# Side-chain swaps in a minibinder against a Lachnospiraceae DUF4125 protein

The target is a DUF4125 family protein from Lachnospiraceae.

Target sequence: MTAQELIGAYDAERPNQIDTGVKLSWIQKVEWMILRETVLTHSNDPRFTPRTKPGEETSAPFDPERYFDTWGLESELLAPPPYEDVYTYYLDMRQALNAGETKRYNQMTSLYNNAMLTFQQYYNRTYRPIKKSKRFLRHECL

Starting binder: SERRRRYRRLLFRYLDLIDEIAREPGSAEIEAELKRVLRAALALDAPEDFRREAEEFLAEPVENATPENFRRMDRVGAALLEAARSQ

The predicted pose of the binder on its target:
Amino acid sequence: MTAQELIGAYDAERPNQIDTGVKLSWIQKVEWMILRETVLTHSNDPRFTPRTKPGEETSAPFDPERYFDTWGLESELLAPPPYEDVYTYYLDMRQALNAGETKRYNQMTSLYNNAMLTFQQYYNRTYRPIKKSKRFLRHECL
Amino acid sequence: SERRRRYRRLLFRYLDLIDEIAREPGSAEIEAELKRVLRAALALDAPEDFRREAEEFLAEPVENATPENFRRMDRVGAALLEAARSQ
Repeated sequence: MTAQELIGAYDAERPNQIDTGVKLSWIQKVEWMILRETVLTHSNDPRFTPRTKPGEETSAPFDPERYFDTWGLESELLAPPPYEDVYTYYLDMRQALNAGETKRYNQMTSLYNNAMLTFQQYYNRTYRPIKKSKRFLRHECL
Repeated sequence: SERRRRYRRLLFRYLDLIDEIAREPGSAEIEAELKRVLRAALALDAPEDFRREAEEFLAEPVENATPENFRRMDRVGAALLEAARSQ
């Protein structure tokens, strides 16, 4: 699922007047949280793990400092279906805040936090955590 | 490029501060930090669209976390995202 597909599905279900560039910035913030807190603390995700075959061109190592250089509407989201609710609830959070709906903002924040935890639990079961490399990885990401 | 990375770091800090303002409305310290981040981004030879949006935002007093002020902050955030991408 791309960011553009998510925004399209969101707007179809939840009509709004919020600029697409604003919604994209919100999705990118969620992507940044997922990249920093979940993806970069794990290994063996085939999307980010280089593979080399004899006689074939090797894939470049994943560079987290450059991940967002080409990120946009056509980018595949880090949380795939059925975990796209992490983005949907964050959009609902921000929409409620922009509308002054404080009670709805707090409710959507709770749903967002639960969706993020659900995705992180899936990710932890699926991919192996990185051991003893956090200091080195954080230094390179900053 | 180094300038792209600096814009990106400022963007993520800016977006985090909007969420902090939402959680702690009326904090002069958090609002001052948000303005400091925008001024730091402006100092990087800012693209015209971002410069216009950020300067218009900074020229008005930020009166507490109203819905209109969150919409203004988010409009500036979108412009900052485009500035970071254009580097």

Every structure and effect reported here comes from computation, not measurement.

## Step 1: Glu for Arg6, Glu for Ala22, Ala for Pro67

With glutamate in place of Arg6 and Ala22 and alanine in place of Pro67, the binder is predicted to be far weaker than the reference, the best design so far and here the starting one. In the reference, Ala22 rests on target Leu97, Pro67 meets target Ala99 and Gly100, and Arg6 has no regular partner. The variant cannot be placed reliably. A charge beside leucine may be unwelcome, but the swaps are not separable.

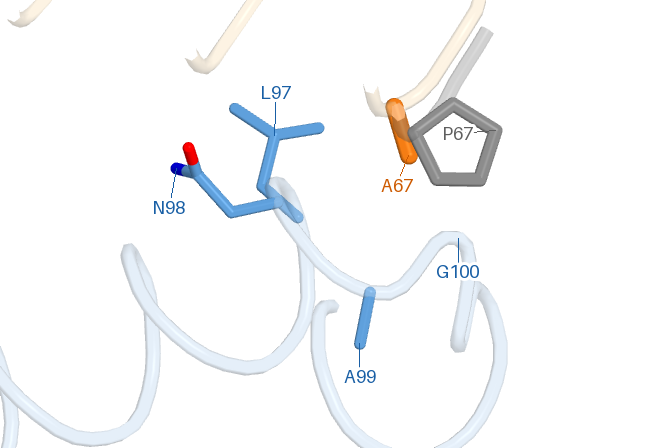
Alanine in place of Pro67 near target Leu97, Asn98, Ala99 and Gly100, with the old side chain gray, the new one orange and target residues blue. Each close-up shows one of several predicted models, with close polar atoms joined by dashes; the text follows the consensus of the predictions, so the two can differ.

## Step 2: Ser for Arg4

If we introduce serine in place of Arg4, predicted binding holds roughly steady. Serine gives up the packing and salt bridge with target Asp69, but binder Arg5 now pairs with that aspartate, which may compensate. The reference keeps Arg4.

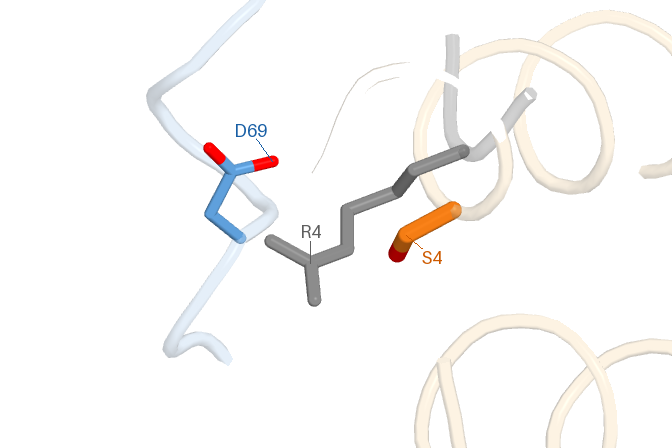
Serine in place of Arg4, with target Asp69.

## Step 3: Gly for Leu15, Leu for Pro67, Leu for Arg85

Should the binder carry glycine in place of Leu15 and leucine in place of Pro67 and Arg85, its predicted affinity falls steeply. Position 15 nearly loses touch with target Lys29, and position 85 loses its hydrogen bond to the backbone of target Trp71. Leu67 still packs, against target Asn98 and Ala99. Glycine may also loosen the first helix. None is kept.

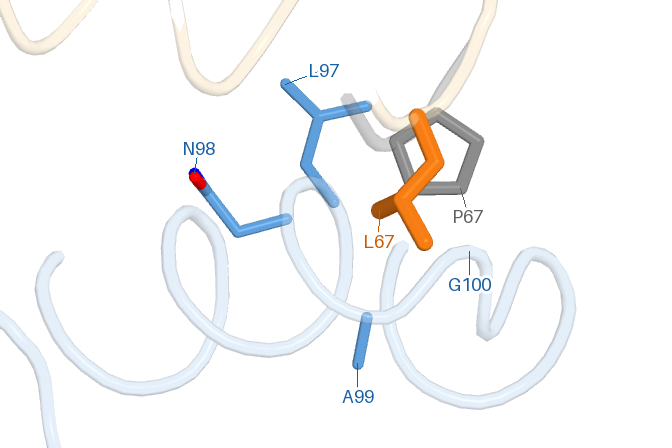
Leucine in place of Pro67, with target Leu97 through Gly100.

## Step 4: Leu for Arg8

Leucine in place of Arg8 rates as roughly neutral for predicted affinity. It preserves packing on target Phe68 while dropping the salt bridge to target Asp69 and the hydrogen bond to the backbone of target Glu65. Nonpolar contact may therefore be the more useful part of this arginine, which stays in the reference.

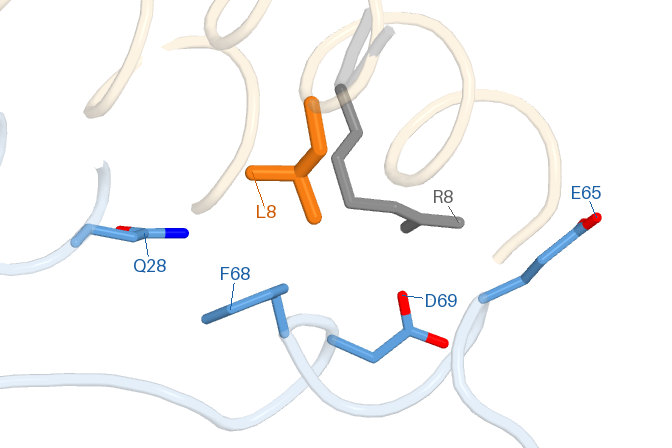
Leucine in place of Arg8, with target Gln28, Glu65, Phe68 and Asp69.

## Step 5: Val for Phe12, Tyr for Pro67, Lys for Ala78

Relative to the reference, valine in place of Phe12, tyrosine in place of Pro67 and lysine in place of Ala78 probably bind far worse, by prediction. No dependable arrangement emerges. Valine is short for the space Phe12 fills against target Gln28, Trp32 and Phe68, and lysine may crowd target Gly21 and Val22, where Ala78 fits. The set is dropped.

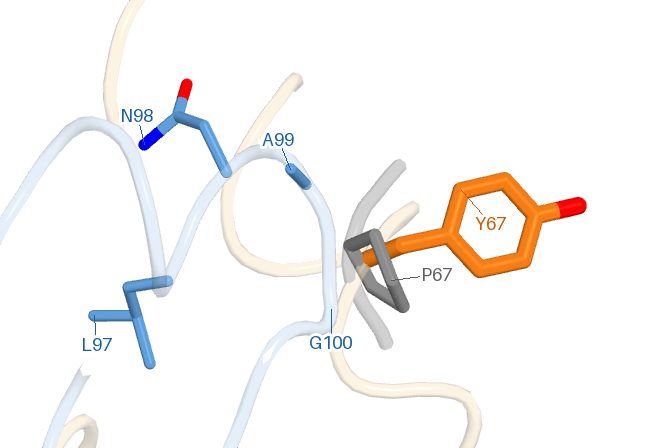
Tyrosine in place of Pro67, overlaid on the reference pose, with target Leu97 through Gly100.

## Step 6: Asn for Arg8, Trp for Ala22

The variant with asparagine in place of Arg8 and tryptophan in place of Ala22 is a weaker binder in the model. Asn8 hydrogen-bonds to target Gln28 but abandons target Phe68, which leucine retained. Trp22 extends from target Leu97 to Thr102 and Tyr105, while binder Asp19 loses its hydrogen bond to target Tyr90. Either swap could be responsible, and neither is kept.

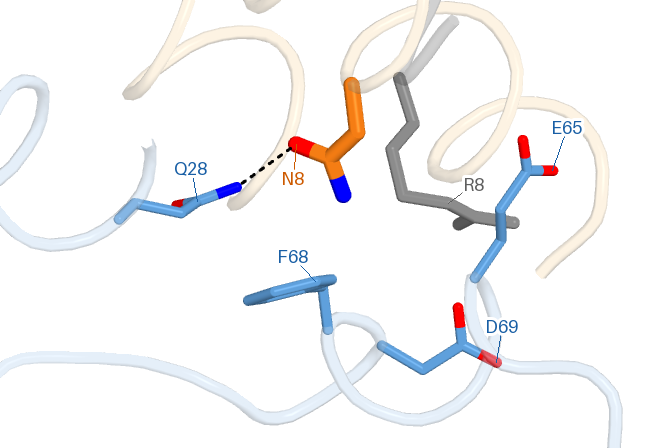
Asparagine in place of Arg8, with target Gln28, Glu65, Phe68 and Asp69.

## Step 7: Thr for Leu11, Gln for Asp19, Met for Leu81

If we introduce threonine in place of Leu11, glutamine in place of Asp19 and methionine in place of Leu81, we expect much looser binding. Neutral Gln19 keeps the hydrogen bond to target Tyr90 but forfeits salt bridges to target Lys29 and Arg94, the likeliest cost. Met81 covers target Ser25 and Gln28 as leucine did, and Leu11 only grazed the target. The reference stands.

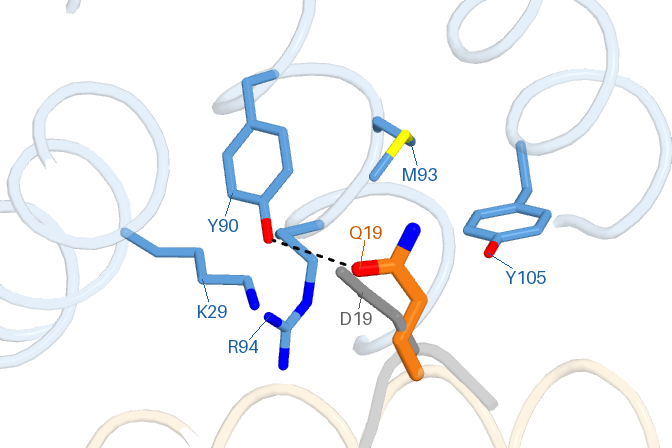
Glutamine in place of Asp19, with target Lys29, Tyr90, Arg94 and Tyr105.

## Step 8: Phe for Arg9, Trp for Arg23

Should the binder carry phenylalanine in place of Arg9 and tryptophan in place of Arg23, its computed affinity drops sharply. Both arginines only brush the target. Phe9 finds no lasting partner, Trp23 hydrogen-bonds to target Tyr105, and binder Arg5 stops packing on target Glu65. These small shifts do not explain the loss. Both arginines stay.

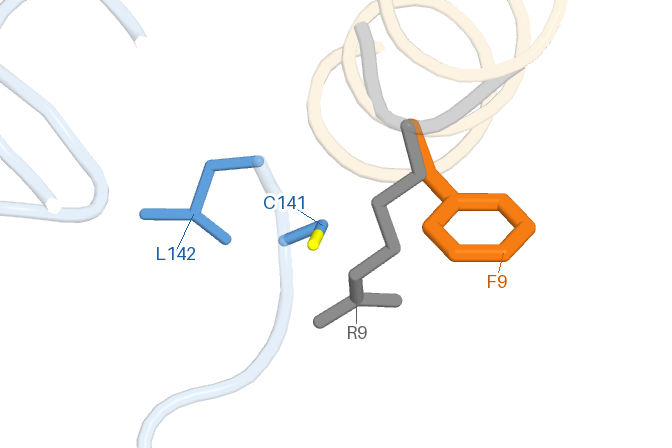
Phenylalanine in place of Arg9, with target Cys141 and Leu142.

## Step 9: Trp for Asp19, Asn for Pro67, Ser for Asp74

Tryptophan in place of Asp19, asparagine in place of Pro67 and serine in place of Asp74 together rate as strongly reducing predicted affinity. The complex is too uncertain to read. In the reference, both aspartates pair with target Arg94, and Asp74 also hydrogen-bonds to target Trp26 and Asn98. Removing both plausibly leaves that arginine without a countercharge. The set is discarded.

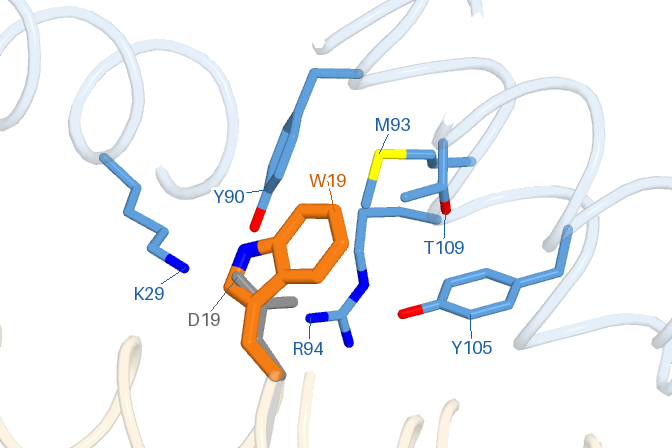
Tryptophan in place of Asp19, overlaid on the reference pose, with target Lys29, Tyr90, Arg94 and Tyr105.

## Step 10: Ser for Phe12, Gln for Arg71, Glu for Asp74

Against the reference, serine in place of Phe12, glutamine in place of Arg71 and glutamate in place of Asp74 are predicted to bind far worse. The binder has no trustworthy placement. Losing the Phe12 ring is again a suspect, though Arg71's hold on target Asn98 and the reach of the acid at 74 may also matter. Nothing carries forward.

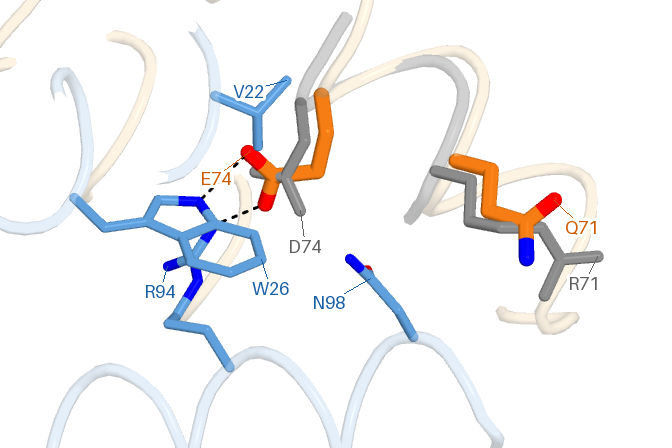
Glutamate in place of Asp74 and glutamine in place of Arg71, with target Val22, Trp26, Arg94 and Asn98.

## Step 11: Leu for Ala41, Ala for Val76

With leucine in place of Ala41 and alanine in place of Val76, the design is predicted to be a stronger binder. Neither position, in the second and fourth helices respectively, touches the target consistently before or after. Better packing within the binder is possible, but the contacts offer no explanation. This becomes the reference.

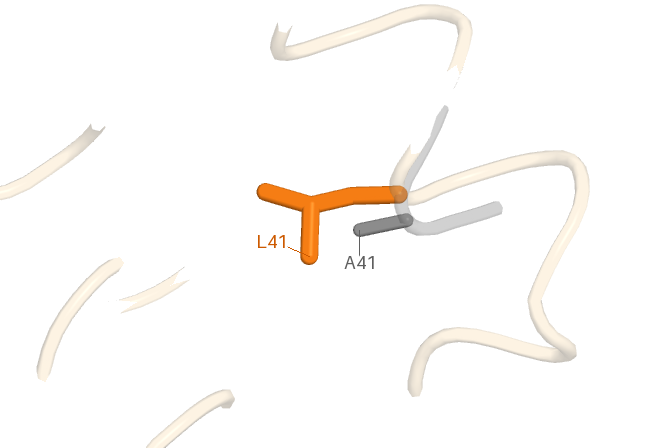
Leucine in place of Ala41, with no target residue close enough to draw.

## Step 12: Met for Asp19

If we introduce methionine in place of Asp19, modelled binding becomes much looser, with no credible docked structure. This swap isolates the position. Methionine cannot form salt bridges with target Lys29 and Arg94, and like glutamine and tryptophan it is uncharged, suggesting that the site wants an acid. Asp19 stays.

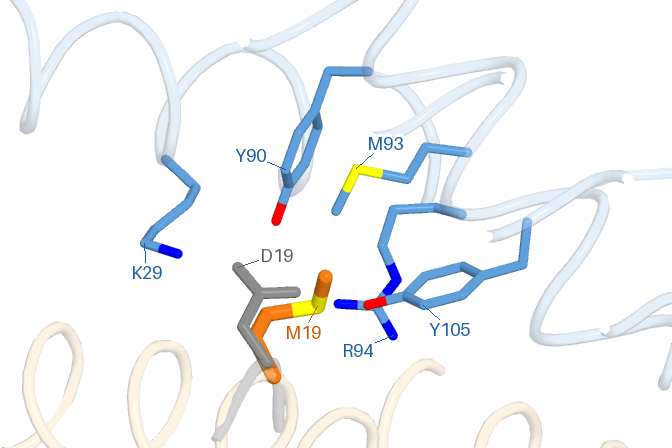
Methionine in place of Asp19, overlaid on the reference pose, with target Lys29, Tyr90, Arg94 and Tyr105.

## Step 13: Phe for Asp16

Should the binder carry phenylalanine in place of Asp16, its expected affinity falls a long way. Asp16 pairs with target Lys29 and lies against target Trp32. A ring might seem suited to that tryptophan, yet the variant's placement is unresolved. Lost charge or added bulk could account for this. Asp16 stays.

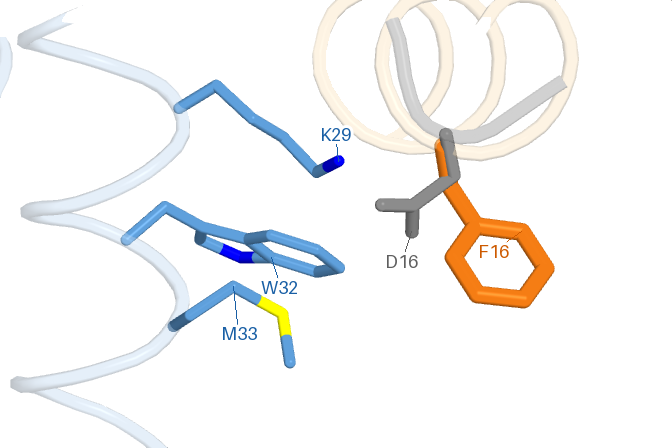
Phenylalanine in place of Asp16, overlaid on the reference pose, with target Lys29, Trp32 and Met33.

## Step 14: Tyr for Leu11, Pro for Thr66, Phe for Leu80

Tyrosine in place of Leu11, proline in place of Thr66 and phenylalanine in place of Leu80 jointly enhance predicted affinity. None makes a persistent target contact. Elsewhere, binder Arg5 moves its salt bridge from target Glu65 to Asp69, binder Phe12 leaves target Phe68, and binder Asp19 releases target Lys29. These changes do not explain the gain, though proline may stiffen its loop. All three enter the reference.

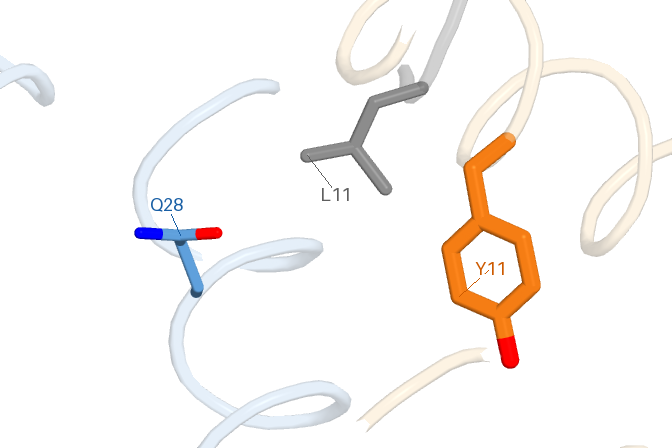
Tyrosine in place of Leu11, with target Gln28.

## Step 15: Phe for Asn69

Compared with the reference, phenylalanine in place of Asn69 probably binds better, according to the prediction. This fourth-helix position stays off the interface, so the effect is presumably indirect. Binder Arg5 gains a salt bridge to target Asp63, Arg8 gains one to target Glu65, and Tyr11 hydrogen-bonds to target Ser25. Binder Asp74 meanwhile loses packing on target Trp26 and its hydrogen bond to target Asn98. The swap is carried forward.

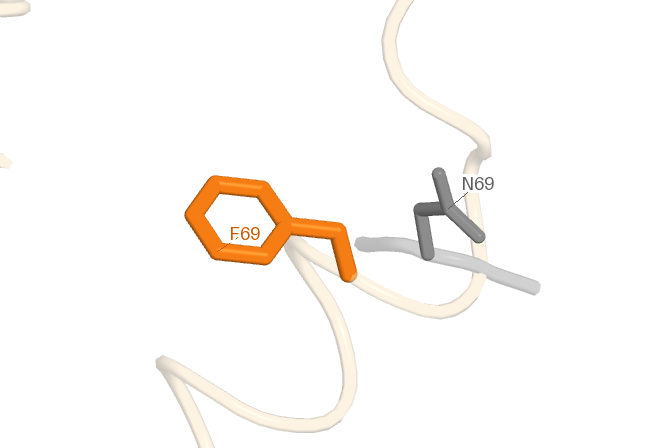
Phenylalanine in place of Asn69, with no target residue close enough to draw.

## Step 16: Phe for Ala78, His for Arg85

The variant with phenylalanine in place of Ala78 and histidine in place of Arg85 is computed to be a weaker binder. By now Arg85 lies along target Thr70, Trp71 and Gly72, hydrogen-bonding to the backbone and pairing with target Glu74. The shorter histidine merely skims target Asp69. Phe78 keeps target Gly21 but loses Val22, and binder Tyr11 shifts from target Ser25 to Trp26. Neither swap is kept.

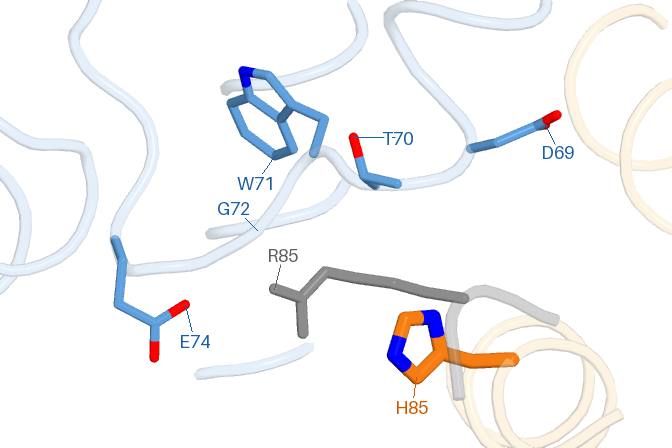
Histidine in place of Arg85, with target Asp69, Thr70, Trp71, Gly72 and Glu74.

## Step 17: Met for Arg5, Thr for Arg8, Asn for Asp16

If we introduce methionine in place of Arg5, threonine in place of Arg8 and asparagine in place of Asp16, predicted binding is far looser and the geometry uncertain. The swaps remove the charges that pair with target Asp63, Glu65, Asp69 and Lys29. Losing one arginine was tolerated earlier, so the combined loss, or Asp16 itself, may be decisive. The reference is unchanged.

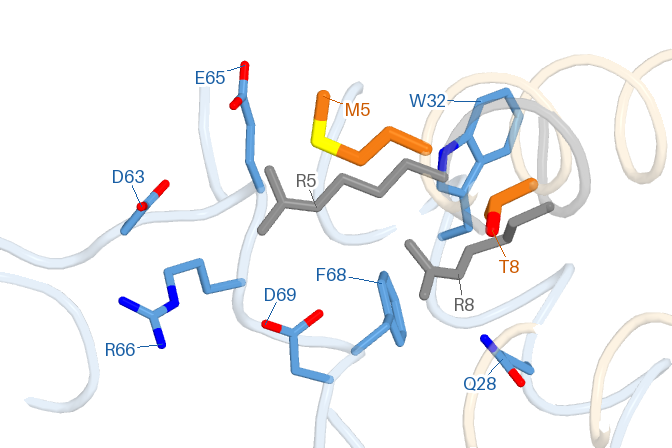
Methionine in place of Arg5 and threonine in place of Arg8, with target Asp63, Glu65, Phe68 and Asp69.

## Step 18: Tyr for Phe12, Leu for Arg85

Should the binder carry tyrosine in place of Phe12 and leucine in place of Arg85, its modelled affinity falls heavily. Tyr12 preserves packing on target Gln28, Lys29 and Trp32 and adds a hydrogen bond to Gln28. Leu85 retains only packing on target Trp71. The lost polar contacts of Arg85 seem the likelier cause, though the new hydroxyl is not cleared. Both swaps are dropped.

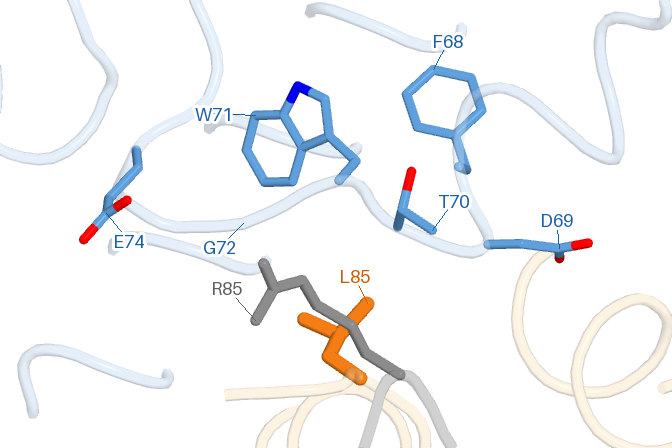
Leucine in place of Arg85, with target Thr70, Trp71, Gly72 and Glu74.

## Step 19: Met for Leu15

Methionine in place of Leu15 rates as sharply reducing predicted affinity. Leu15 nestles against target Trp26, Lys29 and Arg94, and its backbone hydrogen-bonds to Arg94. Methionine loses that bond and the Trp26 contact, while binder Tyr11 leaves target Ser25. Contacts regained by binder Arg71 and Asp74 do not make up for it. Leucine's branched shape appears to matter, and it stays.

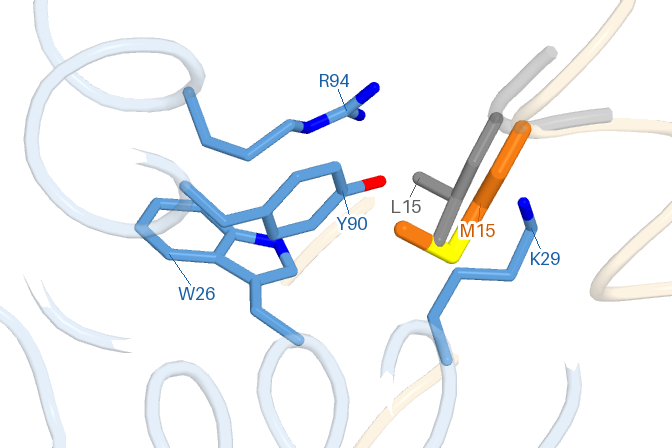
Methionine in place of Leu15, with target Trp26, Lys29, Tyr90 and Arg94.

## The resulting design

The best design is the reference from step 15, carrying Tyr11, Leu41, Pro66, Phe69, Ala76 and Phe80. It is predicted to bind far better than the start, with a confidently modelled interface.

Final binder: SERRRRYRRLYFRYLDLIDEIAREPGSAEIEAELKRVLRALLALDAPEDFRREAEEFLAEPVENAPPEFFRRMDRAGAAFLEAARSQ

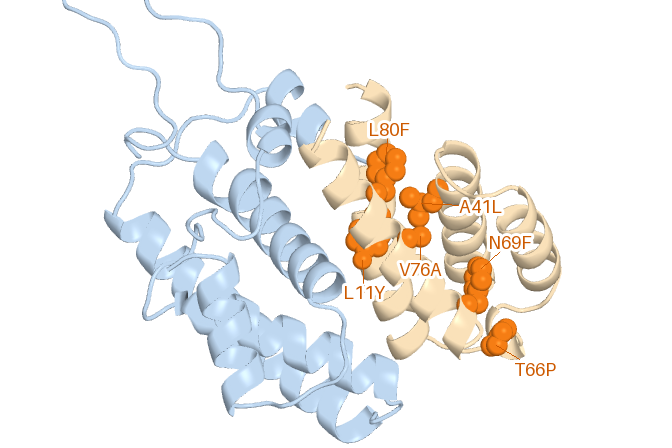
The final complex, with the target pale blue, the binder pale orange and side chains that differ from the start as orange spheres.

## What this target wants

The predictions favor a first helix that pairs acids with close nonpolar packing: Asp16 for target Lys29, Asp19 for target Arg94, and Leu15 against both and target Trp26. Single swaps support each of these. Evidence from combined swaps also favors Phe12 against target Trp32, a small residue at 78 against target Gly21 and Val22, and Arg85 along the target's Thr70 to Glu74 stretch.

Binder arginines at 4, 5 and 8 suit the acidic patch of target Asp63, Glu65 and Asp69, although Arg4 and Arg8 each proved replaceable in the starting model. The predictions argue against stripping several charges together, putting hydrophobic residues at 16 or 19, or reshaping Leu15. They favor keeping this contact face and exploring around it, since every retained swap lies at a position that had no steady target contact when it was made.